Scientist: How does a small helical protein grip a surface where exposed hydrophobic side chains lie among serines, lysines and glutamates? It has to cover the greasy groups without leaving the polar ones unpaired. That is the problem at this site on endoribonuclease YbeY from the Patescibacteria group.

The target sequence is: MKETLSVINKTKSRIPVLPILRIKNDILGPKYSLSIAYVNEKTSRELNKKWRHKDCPTNVLSFSLSKNSGELILAPSVIKKETKKFNKNFRDLLGFLVIHGMLHLKGMSHSSRMERAEQKNDKKYFGGHRRGHPHDESRRGRV

The starting 65-residue minibinder is: MTDEELDELLLRFMRENRLEILLAFGGPPSPESIYAEMRRAASGSDDPAEAYRRFAAFLAARRRQ

The predicted pose of the binder on its target:
Amino acid sequence: MKETLSVINKTKSRIPVLPILRIKNDILGPKYSLSIAYVNEKTSRELNKKWRHKDCPTNVLSFSLSKNSGELILAPSVIKKETKKFNKNFRDLLGFLVIHGMLHLKGMSHSSRMERAEQKNDKKYFGGHRRGHPHDESRRGRV
Amino acid sequence: MTDEELDELLLRFMRENRLEILLAFGGPPSPESIYAEMRRAASGSDDPAEAYRRFAAFLAARRRQ
């Protein structure tokens, strides 16, 4: 059986469990080959400088490798620093950025359509609880 | 090593080392050009371990450029 999702953590950060395969199959399709790497700020900065010509680390980089394959590079340390700005905890922000990156790999540009797709997938996978019953600490809700 | 064995090994190496490839090339290179360059770097290898060392050495050298 050939794996269509590869996840590698090159950092010392503990990465919360995310339903990445389900999200990938939903957004990109079951045949899409996705690779995710979590990297430190130095590596993120190096890639961002080489690819985007910006000498700073960044939260997520998307690399379309072919029509049916691509890679996301995420920097957990950067994402942790941005939780207040996005008003999301680390797990929810990480999940949102994974969705965001997948939509870019699908070929979407930043637009009202992309924002609606982001919100729909974010709600489906990370914000399914209604007001008045937040996540139970012993039960995280959907993951 | 047979050409088929080297081709299979290279494809596996590329899947296992995607980050190193991105760092060496500064982004996703053309699949055809990277395949050809890395295959040439490991041409004539006696066994899979030697081929892997040559693939890795190629990427490390290019990253320094």

Colleague: Every structure and binding effect here is computed rather than measured. Mutations are always in the binder, and the residues they contact are the target's.

Scientist: Were the binder to carry M14→Y in helix 1 and R62→K in helix 3, how would it fare? Neither original residue has a steady target contact.

Colleague: Likely far better than the start, so this becomes the current lead. Y14 lies against target L65 and E71 and hydrogen-bonds to E71, while K62 makes no lasting contact. The pose shifts, and binder R15 gains hydrogen bonds to the target backbone. Tyrosine's ring and hydroxyl plausibly suit this mixed patch, though the two mutations aren't separated.

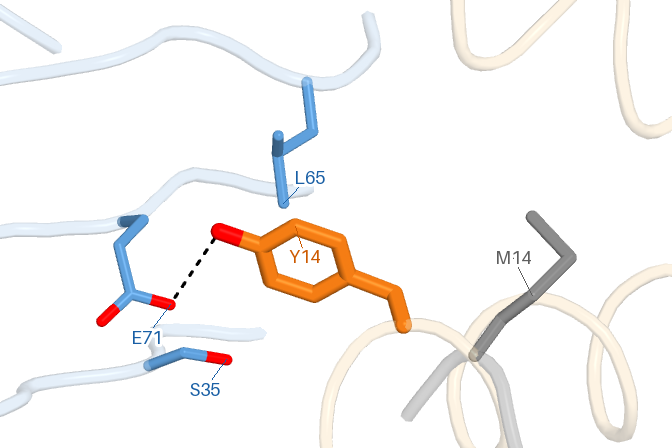
M14→Y near target S35, L65 and E71, with the old side chain gray, the new one orange and target residues blue. Here and below, any dashes link polar atoms that lie close in one sampled model; the text goes by what most predictions agree on, which may be fewer bonds.

Scientist: Should R15→I, A24→S and G27→M go into affinity maturation? R15 touches target S6 and hydrogen-bonds to S35 and the backbones of E3 and L34. Binder A24 has no steady partner, and G27 grazes K50 and W51.

Colleague: No; they are predicted to undermine binding. M27 gains a backbone hydrogen bond with target K50 and contact with W51, and S24 stays unengaged. I15 touches S6 and S35 but cannot replace arginine's hydrogen bonds, which may outweigh those gains.

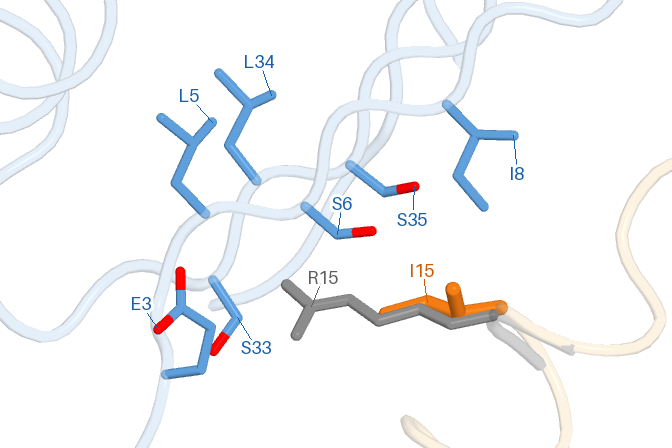
R15→I beside target E3, S6, L34 and S35.

Scientist: How would you characterise the impact of A24→F with P31→V? A24 has no regular contact, while P31, in helix 2, rests on target W51 and F63.

Colleague: The modelled bound state is greatly destabilised. V31 keeps both partners and adds L65, F24 finds none, and binder E32 loses its hold on target S64. That loss may contribute, but the contacts don't explain so large a drop.

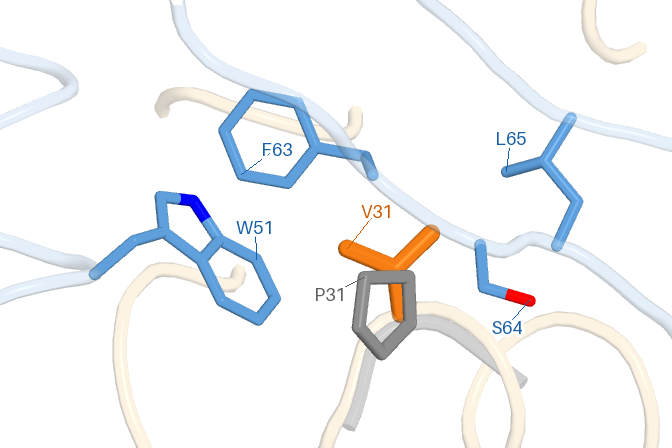
P31→V beside target W51, F63, S64 and L65.

Scientist: Should I worry about Y14→M, P31→A and Y35→F? Y14 contacts target L65 and E71, P31 contacts W51 and F63, and Y35, also in helix 2, contacts L65 and S66.

Colleague: Yes, binding is predicted to worsen sharply. The pose shifts, M14 and F35 have no steady contacts, and A31 only brushes L65. Stripping three positions probably uncovers too much of the hydrophobic patch.

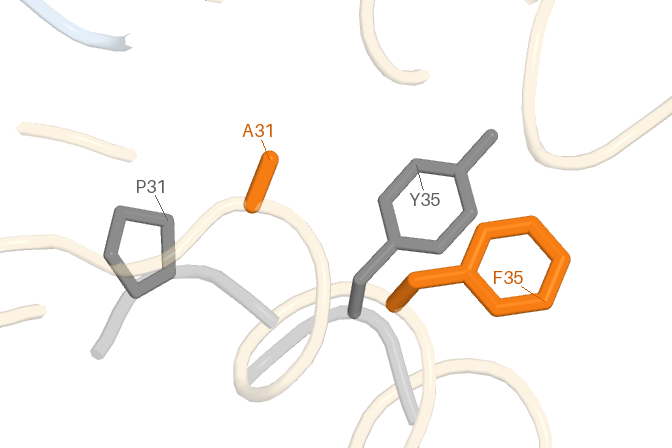
P31→A and Y35→F, with the old binder laid onto the new pose.

Scientist: Does L22→F favour binding or disfavour it? This helix 1 leucine sits against target F63 and I73, with a backbone hydrogen bond to W51.

Colleague: It strongly disfavours it in the prediction. No reliable pose emerges, so I can't describe new contacts. The larger, rigid ring may not fit where leucine does.

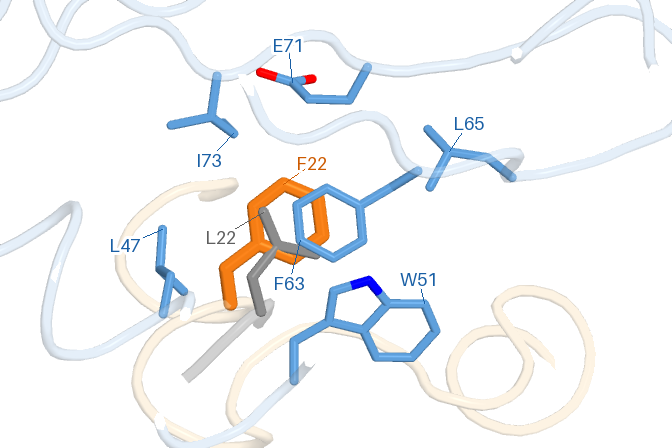
L22→F among target L47, W51, F63 and I73.

Scientist: Is the binder worse than the current lead after G26→A? That loop glycine only skims target K50 and W51.

Colleague: No, it is predicted to bind better, and becomes the current lead. A26 itself just grazes K50. Binder L22 gains target L47, and binder R18 trades hydrogen bonds to S6 for contact with A37 and E71. Alanine may restrict the loop and so help seat the neighbouring helix.

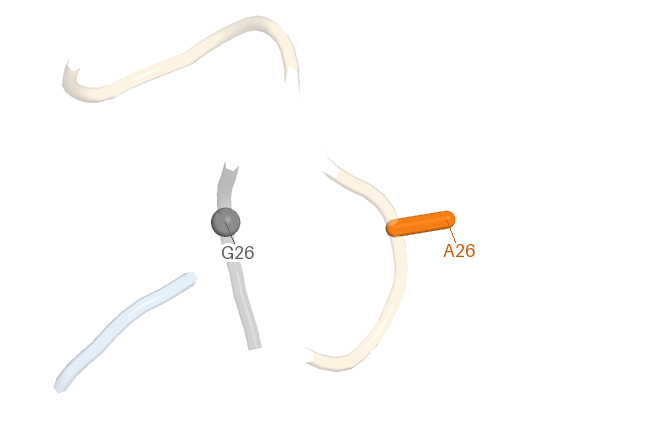
G26→A, with the old binder overlaid on the new pose.

Scientist: How would a design with A24→V, A26→P and S30→K fare? A24 and A26 brush target K50, and the loop residue S30 brushes W51.

Colleague: Likely far worse than the current lead. V24 and P26 still brush K50, and K30 has no steady partner. Binder L19 loses target T43, L22 loses L47, and R18 loses A37. Perhaps a reshaped loop unsettles helix 1, but no single mutation can be blamed.

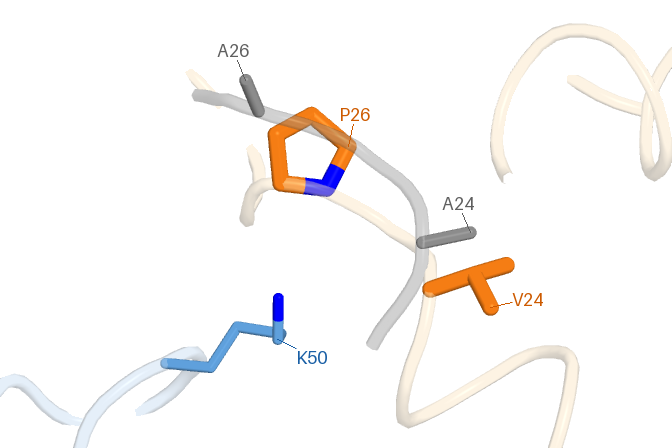
A26→P and A24→V near target K50.

Scientist: Should L11→S, Y14→H and R18→F, all in helix 1, go forward? L11 skims target S33, S35 and L65, Y14 holds L65 and E71, and R18 touches A37 and salt-bridges to E71.

Colleague: No; they seem to undermine predicted binding severely. S11 disengages, H14 keeps L65 and the E71 hydrogen bond, and F18 spreads over I8, S35, I36, A37 and E71. The pose shifts, and binder R15 loses hydrogen bonds. Extra packing apparently doesn't repay the lost polar pairings.

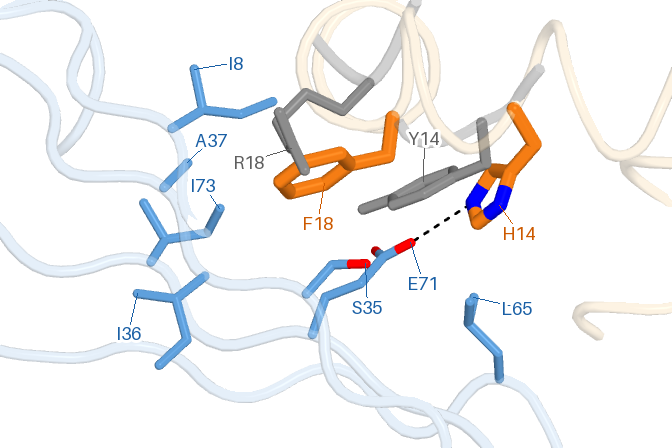
R18→F and Y14→H near target I8, A37, L65 and E71.

Scientist: What do Y14→R, R18→Y and S30→M do to the bound state? Y14 and R18 share target E71, and S30 lightly touches W51.

Colleague: It is predicted to be greatly destabilised, with no trustworthy pose. Tyrosine and arginine have swapped places, so their exact placement may matter, although M30 complicates that reading.

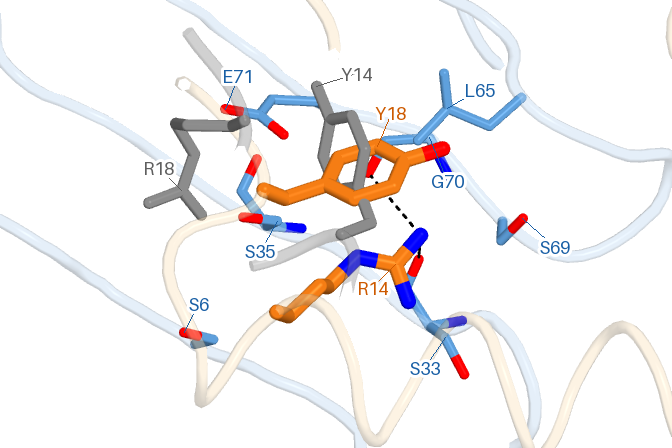
R18→Y and Y14→R near target S35, L65 and E71.

Scientist: Is there cause to worry about F25→V, P31→V and E32→R? In the loop, F25 makes a backbone hydrogen bond to target K50. P31 rests on W51 and F63, and E32 lies along S64, L65 and S66, pairing backbones with S64.

Colleague: No, they should enhance predicted binding, and all three join the current lead. The new residues keep those same contacts, and binder L22 adds a backbone hydrogen bond to target K50. A subtle reseating may be responsible. P31→V also appears in the much poorer design with A24→F, so its own worth is unclear.

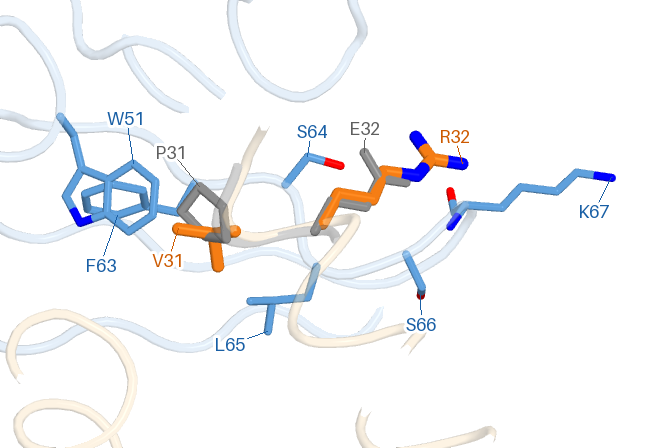
E32→R and P31→V beside target W51, F63, S64, L65 and S66.

Scientist: Do R15→M, L22→A and L23→K favour binding? R15 hydrogen-bonds to target E3, L34 and S35, L22 nestles against L47, F63 and I73, and L23 lies on E46 and L47.

Colleague: They are computed to disfavour it heavily. M15 touches S6 and I8 and makes a backbone hydrogen bond to K10, A22 touches K50 and W51, and K23 hardly reaches E46. Losing arginine's network along with both leucines' packing is the likely cost.

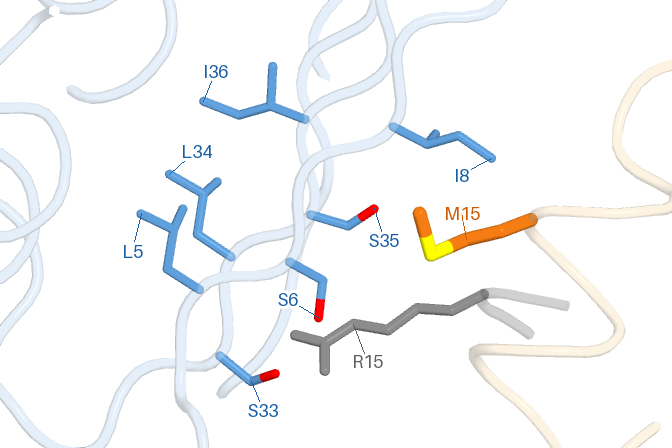
R15→M near target S6, I8, L34 and S35.

Scientist: Is the binder worse after L23→K with R40→E? L23 covers target E46 and L47 and has a backbone hydrogen bond to K50; R40, in helix 2, has no steady contact.

Colleague: Yes, it is expected to bind worse. K23 salt-bridges to E46 but gives up L47, and E40 stays unengaged. Binder positions 22 and 23 both lose their bonds to target K50. The new charge pair may not cover those losses here.

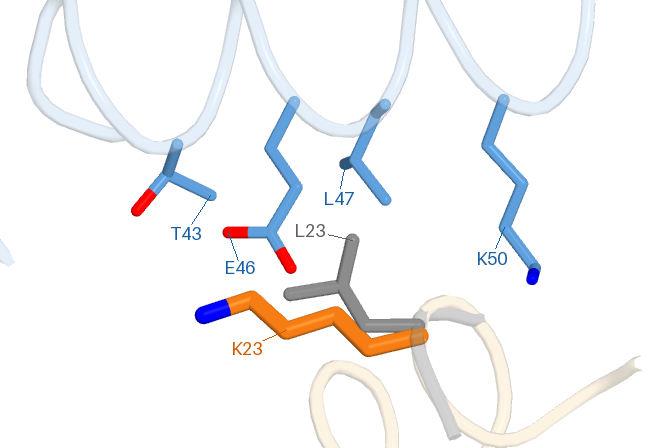
L23→K beside target T43, E46, L47 and K50.

Scientist: Were L23→K paired with P28→S, how would it fare? The leucine has the same partners, and the loop proline just grazes target W51.

Colleague: Likely on par with the current lead, which stays. K23 both salt-bridges to E46 and lies against it, S28 has no steady contact, and binder V25 gains target W51. That packing may offset the lost L47 and K50 contacts.

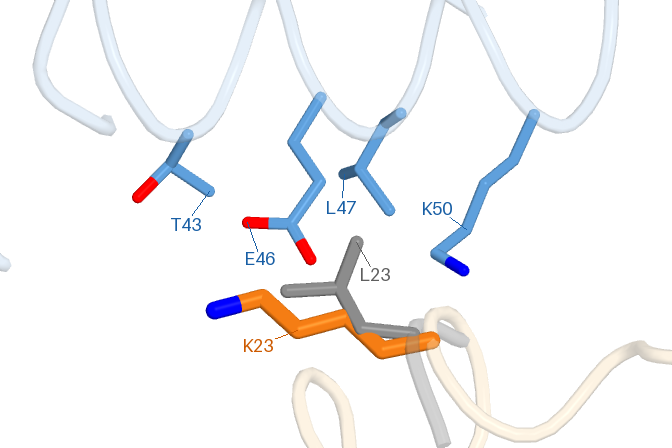
L23→K with target T43, E46, L47 and K50 nearby.

Scientist: Should R15→K and R18→F go into the maturation round? R15 bonds to target E3, L34 and S35, and R18 pairs with E71.

Colleague: No; predicted binding falls steeply. K15 hydrogen-bonds to the E3 backbone and S33, missing L34 and S35. F18 touches S35, A37, E71 and I73 without a salt bridge, and binder Y14 loses its hydrogen bond to E71. Covering that carboxylate while removing its partners is probably costly.

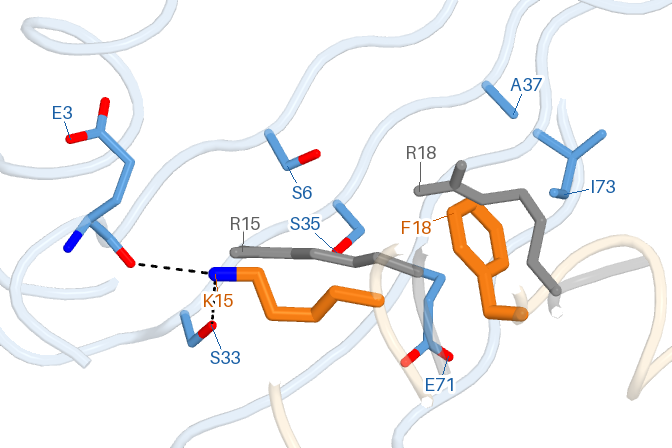
R18→F and R15→K near target E3, S33, S35, A37 and E71.

Scientist: How would you describe the impact of S43→E, at a loop position with no steady target contact?

Colleague: The modelled bound state is essentially unaltered, and the current lead stays. The glutamate finds no partner either, presumably why its charge matters little.

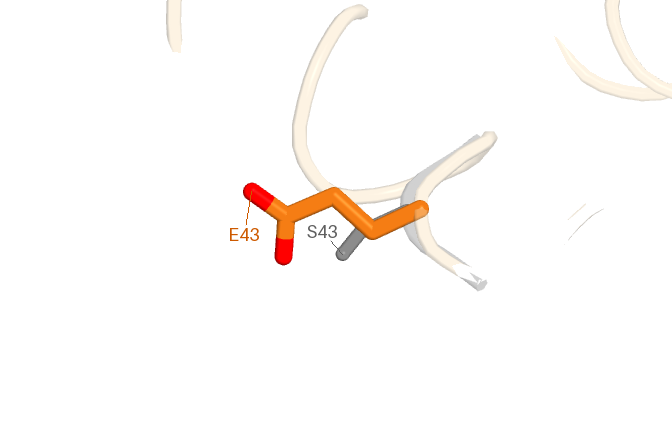
S43→E, with no target residue close enough to draw.

Scientist: Should L23→K, Y52→F and F58→Y concern me? L23 sits on target E46 and L47, while the two helix 3 aromatics have no lasting target contacts.

Colleague: Yes, binding is predicted to worsen. F52 and Y58 remain unengaged. K23 salt-bridges to E46, but the L47 packing and two backbone bonds to K50 go. That trade may explain it, though changes within the binder could contribute.

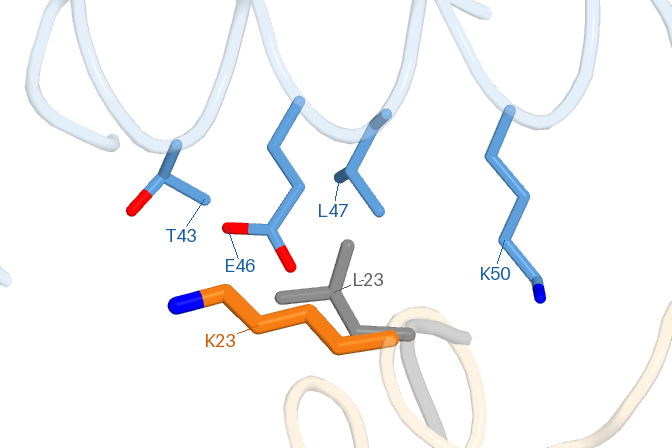
L23→K near target T43, E46, L47 and K50.

Scientist: Does R15→E alone favour binding or disfavour it? The arginine touches target S6 and bonds to S35 and the E3 and L34 backbones.

Colleague: The prediction strongly disfavours it and gives no dependable pose. Glutamate's side chain cannot donate hydrogen bonds to backbone carbonyls, and target E3 may repel it.

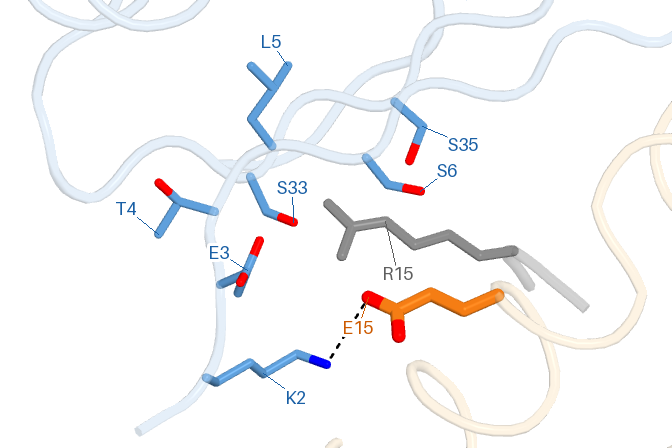
R15→E near target K2, E3, S6, S33 and S35.

Scientist: Is the binder worse after E8→K and L23→A? E8, in helix 1, skims target K2, and L23 covers E46 and L47.

Colleague: Yes, it binds worse in the model. K8 merely brushes target E3. A23 keeps its backbone bond to K50, though binder L22 loses its own. Alanine no longer covers E46 and L47, probably because it is too short.

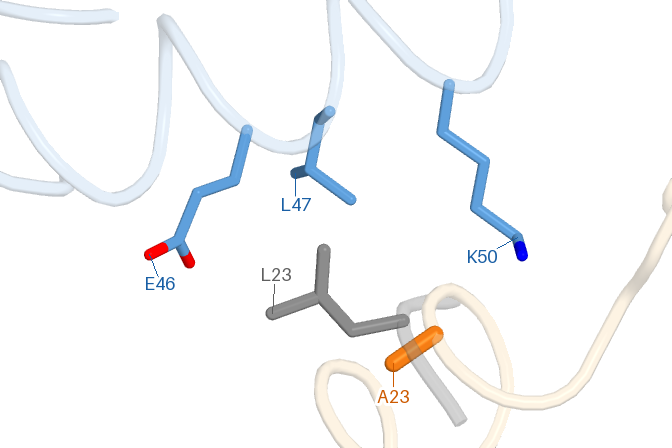
L23→A beside target E46, L47 and K50.

Scientist: How would the binder fare with L23→K, Y52→F and R63→Q? L23 contacts target E46, L47 and K50; Y52 and R63, in helix 3, have no steady contacts in the current lead.

Colleague: Likely far worse. K23 lies against E46, salt-bridges to it and keeps the K50 bond, but loses L47. F52 and Q63 stay unengaged. These contacts don't account for the size of the drop.

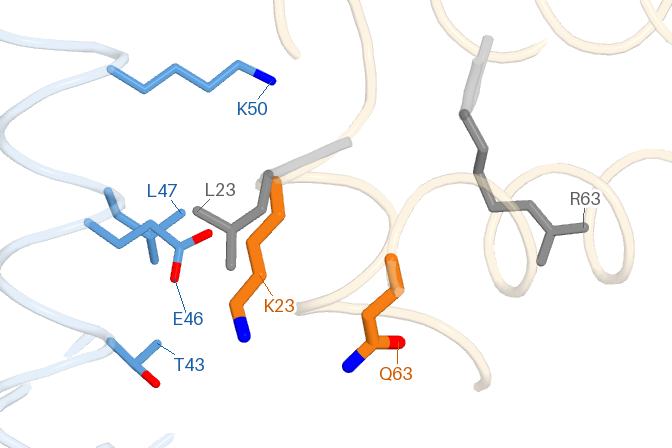
L23→K and R63→Q with target T43, E46, L47 and K50.

Scientist: Which design is best overall?

Colleague: The one carrying M14→Y, F25→V, G26→A, P31→V, E32→R and R62→K. It is predicted to bind far better than the start, with a confidently modelled interface.

Its sequence is: MTDEELDELLLRFYRENRLEILLAVAGPPSVRSIYAEMRRAASGSDDPAEAYRRFAAFLAAKRRQ

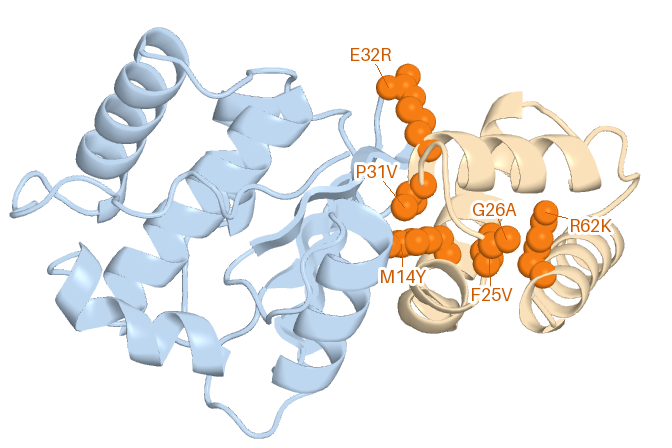
The final complex, with the target pale blue, the binder pale orange and side chains that differ from the start as orange spheres.

Scientist: So what does this target want from a binder?

Colleague: The predictions favour a helix 1 that supplies both polar partners and hydrophobic cover. Binder Y14 lays its ring on target L65 and shares E71 with binder R18, while R15 donates hydrogen bonds to the target's backbone and S35. Leucine at 22 fits target L47, F63 and I73, and leucine at 23 covers E46 and L47. Alanine is preferred to glycine at loop position 26. From helix 2, binder V31, I34 and Y35 cover target W51, F63 and L65, while position 32 pairs backbones with S64.

The clearest things to avoid are glutamate at 15 and phenylalanine at 22, each predicted to be very damaging alone. Designs with an aromatic at 18 also fare badly, though always alongside other mutations. Those with lysine at 23 at best break even, so the predictions give no reason to trade that leucine's packing for a salt bridge.